User: The site on this HAD family phosphatase from Massilicoli timonensis poses a mixed chemical problem: a helix and a neighbouring strand present nonpolar side chains among charged ones. How does a minibinder cover such a surface, when taking water away from a charge costs energy?

The target sequence is MKKAVIFDMDGVLIDSESVYRKQLIDYLNDKGAVFTDSDLNAIAGGTSKHYDALFHRLLGDAMGEKEVFAEMNQRYGRFQDWKSVMFPHLKELIEYLKEKGYRMIVASSSRMFEIEEIVKAIELDSYFEFYLSGEMFHESKPNPAIYIEAAKRLGLDASECVVIEDSTYGIEAAVRAHMSVIARRDDRFGYDQSEADYLIDDYREVKALLEVME

The starting binder is LSEPKIRVEVEANGRRYEVSLREAKEPKVRYNAFVWNDDGDFVKLGKIYEEDGRLHAATVSADGRPLATFELASDDPEAVARQMIEEANAAQ

Advisor: All structures and binding outcomes here are computed by a model, and none is measured. In the starting complex, binder N32, F34, W36, F42 and K44 lie along the target helix that carries R204, E205, A208, L209 and V212. Alongside, binder K5 and R7 form salt bridges with target D201, binder R22 with target E205, and binder K25 with target D197. Each candidate is a mutated version of the current lead, the best binder so far, and is compared with it.

User: What does F42I do?

Advisor: Predicted binding is sharply reduced. F42, on the binder's fourth strand, rests against target E205 and A208, and with isoleucine the model finds no reliable binding arrangement. Isoleucine is also nonpolar, but it branches next to the backbone, so its shape may fit poorly against the helix. The starting design remains the current lead.

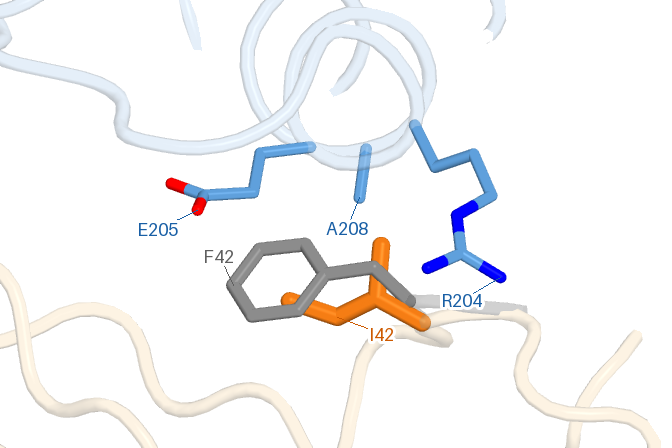
F42I is overlaid on the earlier pose, with the old side chain gray, the new one orange, and target R204, E205 and A208 blue. These views use one predicted model apiece and draw its polar contacts as dashes; some don't hold up in repeat predictions, and the text doesn't count them.

User: What about E23L/D41A?

Advisor: Predicted binding is essentially unchanged, and neither mutation is kept. Binder position 23, on the second strand, only grazes target Y198 as either glutamate or leucine. On the fourth strand, D41A removes a negative charge close to target E92, but easing that possible repulsion brings no net gain in this pair.

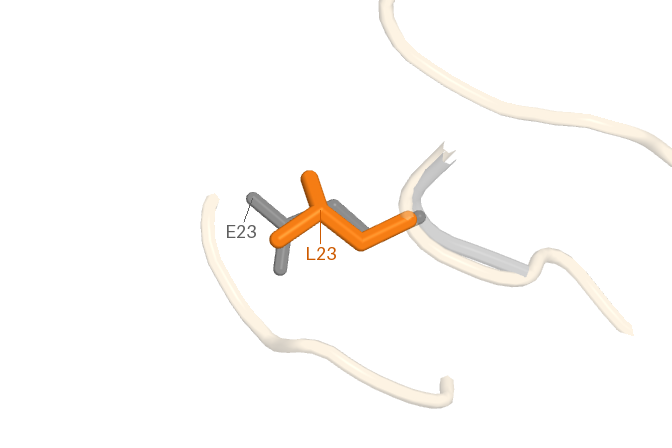
E23L is shown with no target residue near enough to draw.

User: How does K25R/E26P fare?

Advisor: This candidate is predicted to bind worse and is set aside. Both mutations lie in a binder loop. Arginine keeps the salt bridge to target D197 but loses lysine's packing against it, while proline gives up a faint contact with target V212. Proline also restricts the backbone, so either change could be responsible.

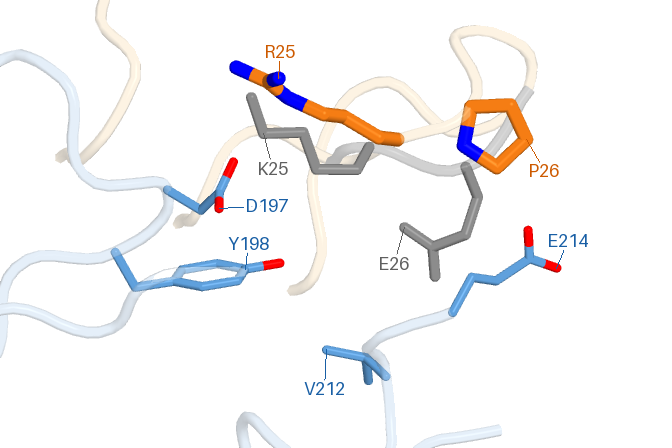
K25R/E26P is shown with target D197, Y198, V212 and E214.

User: And F42W?

Advisor: It is expected to hurt badly, so F42 stays. Where phenylalanine fits against target E205 and A208, tryptophan yields no trustworthy complex. Its double ring may be too bulky, which suggests that being aromatic is not enough here.

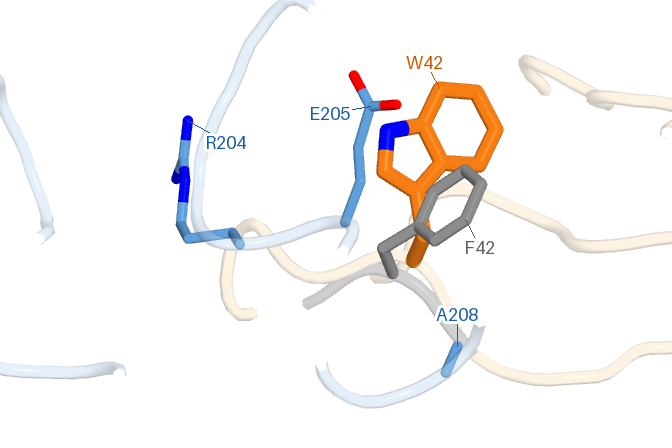
F42W is overlaid on the earlier pose beside target R204, E205 and A208.

User: What happens with F34D/D41E?

Advisor: By the model, this candidate is far less likely to bind, and it is dropped. F34, on the binder's third strand, covers target A208, L209 and V212, whereas the variant cannot be placed with confidence. Burying aspartate's charge on that nonpolar patch is the likely problem, although D41E, which lengthens the acidic side chain that lay near target E92, may contribute.

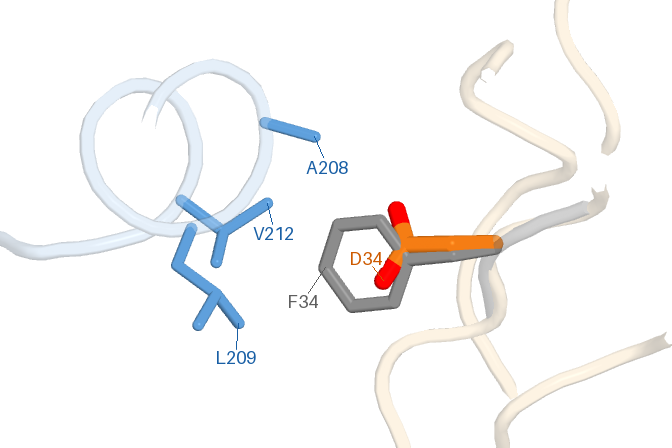
F34D is shown with target A208, L209 and V212.

User: What comes of E23Q/D41V?

Advisor: The pair is predicted to diminish binding and is not kept. Binder Q23 brushes target D197 as well as Y198, and V41 removes the charge near target E92 without making a lasting contact. These marginal changes do not explain the loss.

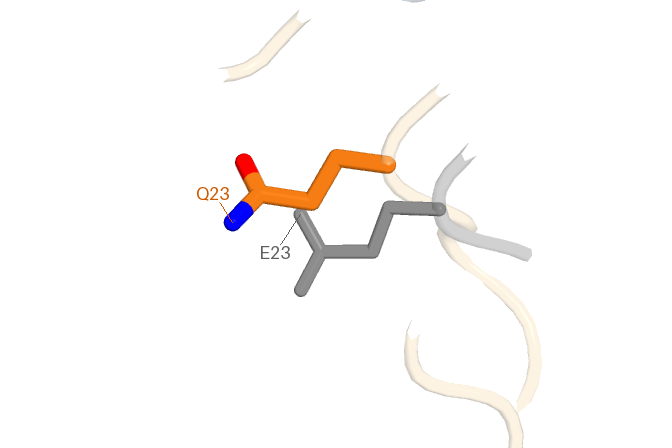
E23Q is shown with no target residue within drawing range.

User: How about F42R?

Advisor: Predicted binding is greatly reduced, and the current lead stands. No dependable complex emerges to replace the one in which F42 lies on target E205 and A208. Arginine might seem a good partner for that glutamate, but target R204 and K207 are also nearby, and the spot probably needs a nonpolar group.

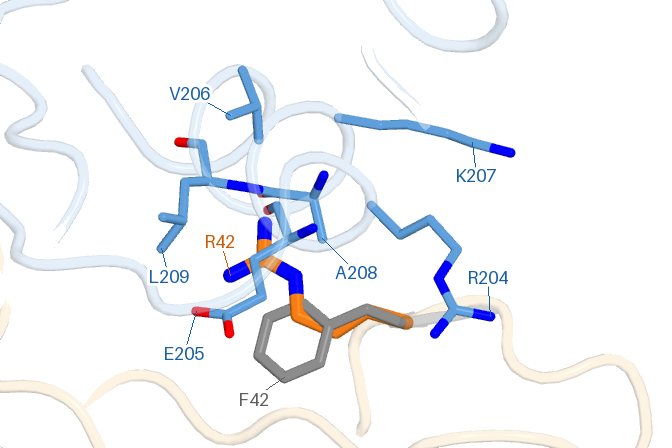
F42R is overlaid on the earlier pose with target residues R204 through L209.

User: What does N32Y do?

Advisor: It is predicted to boost binding strongly, and this candidate becomes the current lead. Binder position 32, on the third strand, contacts target V212 both before and after. A tyrosine ring plausibly covers that valine better than a small polar amide does. The gain comes despite the loss of salt bridges from binder R7 to target D201 and from binder K25 to target D197.

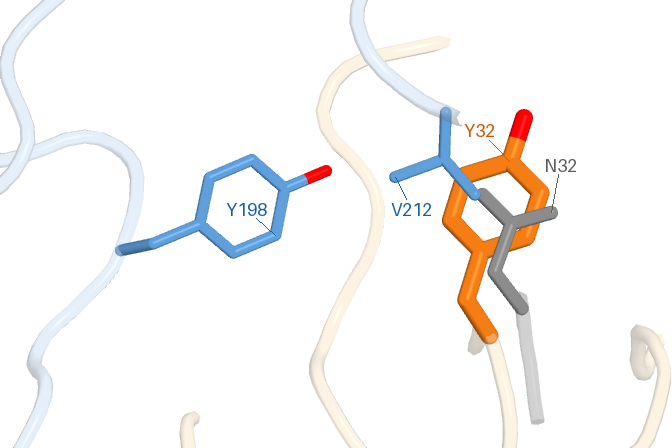
N32Y is shown with target Y198 and V212.

User: And R22Q?

Advisor: Predicted binding is improved, so R22Q joins N32Y in the current lead. Before the mutation, this second-strand arginine lies against target Y198, hydrogen-bonds to the backbone of L199 and forms a salt bridge with E205. Glutamine gives up the salt bridge, keeps the rest and adds packing on target L209. Elsewhere, binder K5 gains contact with target L199, and binder R7 regains its bridge to D201. The shorter, neutral side chain may let the surfaces settle together more closely.

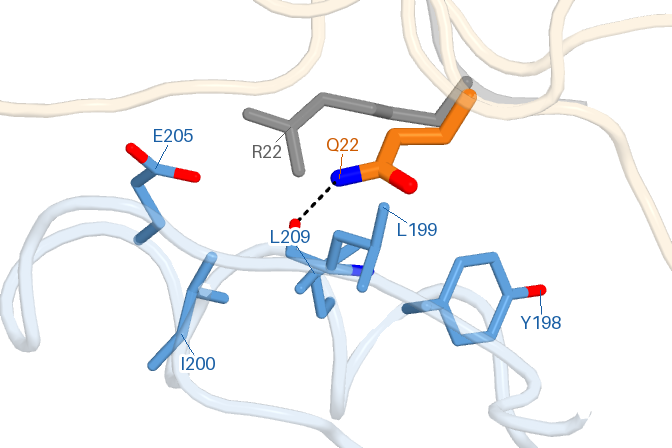
R22Q is shown with target Y198, L199, I200, E205 and L209.

User: What about K25Y/F34L?

Advisor: This candidate is predicted to bind much worse and is discarded. In the current lead, binder K25 rests on target D197 and binder F34 on A208, L209 and V212, but the variant has no convincing placement. Leucine may be too small to cover that patch, though its effect cannot be separated from that of the tyrosine in the loop.

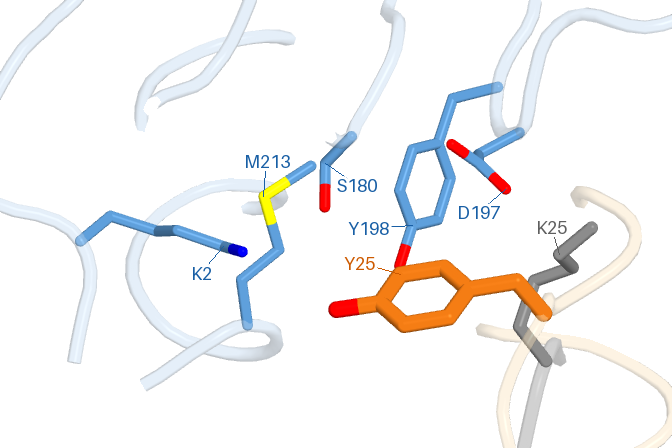
K25Y is shown with target K2, S180, D197, Y198 and M213.

User: How does E26F fare?

Advisor: It is expected to hurt, so E26 stays. The binder's loop glutamate only skims target V212, and phenylalanine makes no stable contact at all. The contacts say little about why, but the mutation may simply leave a nonpolar ring exposed to water.

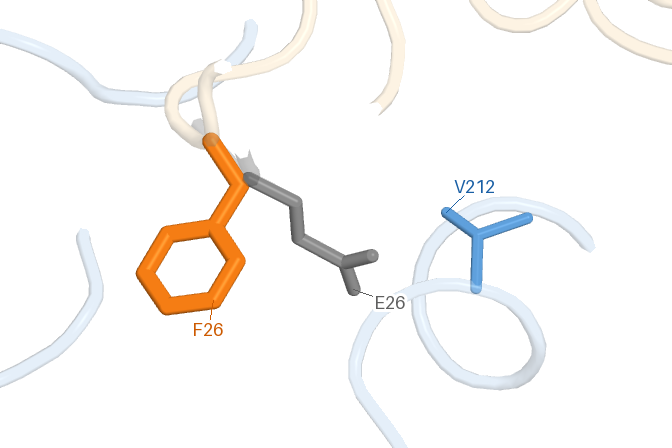
E26F is shown with target V212.

User: What happens with E23R/K44V?

Advisor: This candidate is more likely to bind, by the model, and both mutations pass into the current lead. On the binder's fourth strand, K44 contacts target V212, while valine meets both A208 and V212. A compact nonpolar side chain suits that surface, and valine is generally at home in strands. Binder position 23 only grazes target D197 and Y198 either way. The contacts point toward K44V, but reversing the charge near acidic D197 could also help, and neither mutation is tested alone.

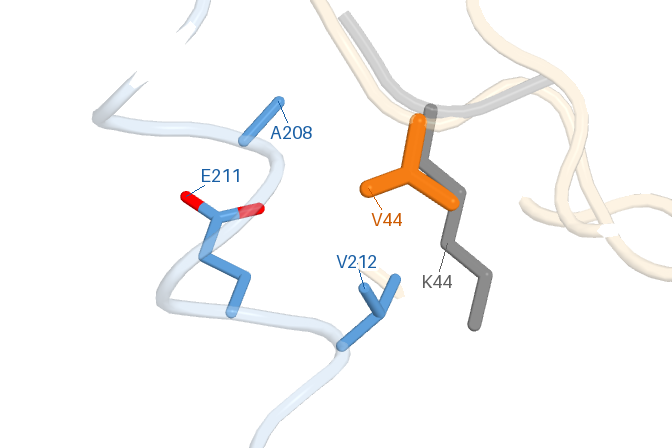
K44V is shown with target A208, E211 and V212.

User: What does F42L do?

Advisor: Predicted binding stays about the same, and the current lead keeps F42. Leucine lies against target E205 and A208 just as phenylalanine does, so a ring appears unnecessary in this setting. Leucine branches farther from the backbone than isoleucine and is smaller than tryptophan, which may explain the contrast. However, those mutations are made on the starting design, and the current lead could be more forgiving.

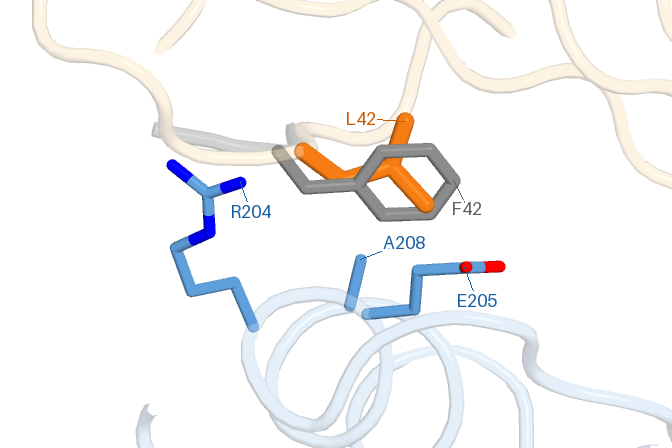
F42L is shown with target R204, E205 and A208.

User: And R23Y/F34W?

Advisor: The pair is predicted to diminish binding severely and is not kept. Binder Y23 stays at the fringe of target D197 and Y198, and W34 still covers A208, L209 and V212. Yet binder Q22 loses target L209, and binder V44 loses A208 and V212. A new hydrogen bond from binder K25 to the backbone of target A196 does not compensate. The larger ring may prop its neighbours off the helix, although R23Y could share the blame.

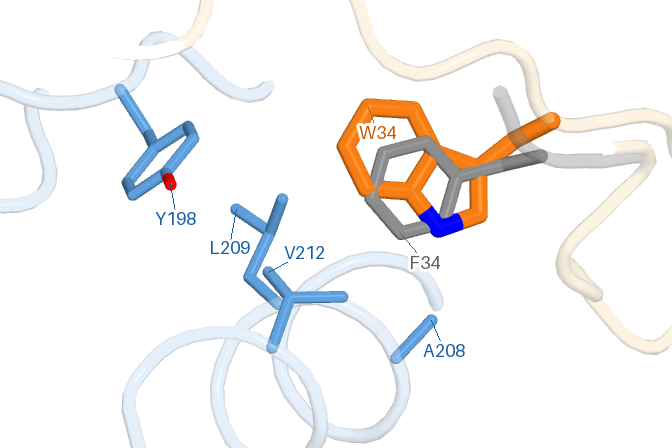
F34W is shown with target Y198, A208, L209 and V212.

User: How about V43L?

Advisor: It leaves predicted binding effectively unchanged, and V43 is retained. Either side chain, on the binder's fourth strand, makes only glancing contact with target A208. Side chains alternate faces along a strand, so with binder positions 42 and 44 facing the target, this one probably points mostly away.

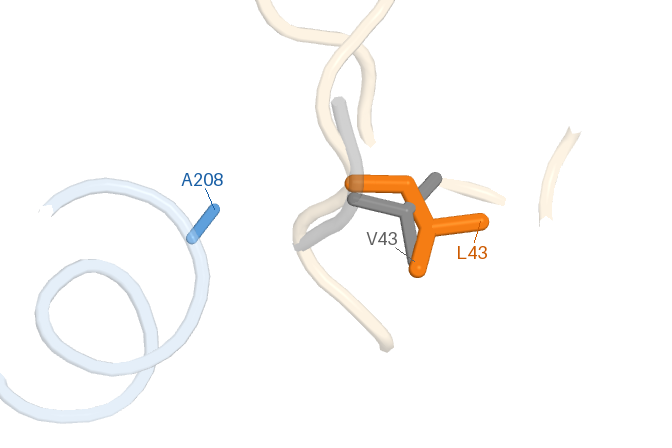
V43L is shown with target A208.

User: What comes of K25L?

Advisor: Predicted binding is reduced, so K25 stays. Both side chains rest against target D197 from the binder's loop. Although lysine has no salt bridge there in the current lead, its positive charge probably suits the acidic surroundings better than leucine's hydrocarbon does.

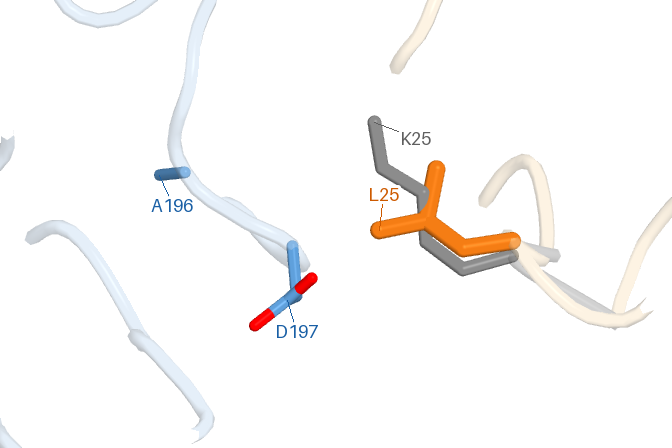
K25L is shown with target A196 and D197.

User: Which design comes out best overall?

Advisor: The design carrying R22Q/E23R/N32Y/K44V does. It is predicted to bind far better than the start, and its interface is modelled with confidence.

Its sequence is LSEPKIRVEVEANGRRYEVSLQRAKEPKVRYYAFVWNDDGDFVVLGKIYEEDGRLHAATVSADGRPLATFELASDDPEAVARQMIEEANAAQ

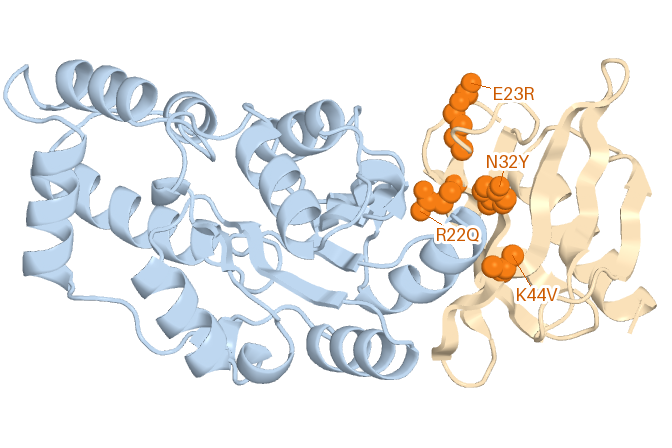
The whole final complex is shown with the target pale blue, the binder pale orange, and side chains that differ from the start as orange spheres.

User: So what does this target want from a binder?

Advisor: The predictions favor well-fitted nonpolar cover for target A208, L209 and V212. On the binder, that means tyrosine at 32, the clearest single gain, with phenylalanine at 34 and probably valine at 44. Binder position 42 takes phenylalanine or, at least in the improved design, leucine. Binder W36 lies across target D202, R204 and E205, though no candidate varies it.

Beside that patch, the predictions favor polar side chains. Binder Q22 and the unvaried K5 hydrogen-bond to the backbone of target L199, K5 also pairs with target D201 and E205, and binder K25 rests on target D197. Some salt bridges appear expendable when packing improves.

The binder changes to avoid are isoleucine, tryptophan or arginine at 42, leucine at 25 and phenylalanine at 26. Replacing F34 also looks risky, since every candidate that does so is predicted to bind far worse, although each carries a second mutation. Adding hydrophobic bulk is expected to help only where it meets the target's nonpolar surface and fits the space available.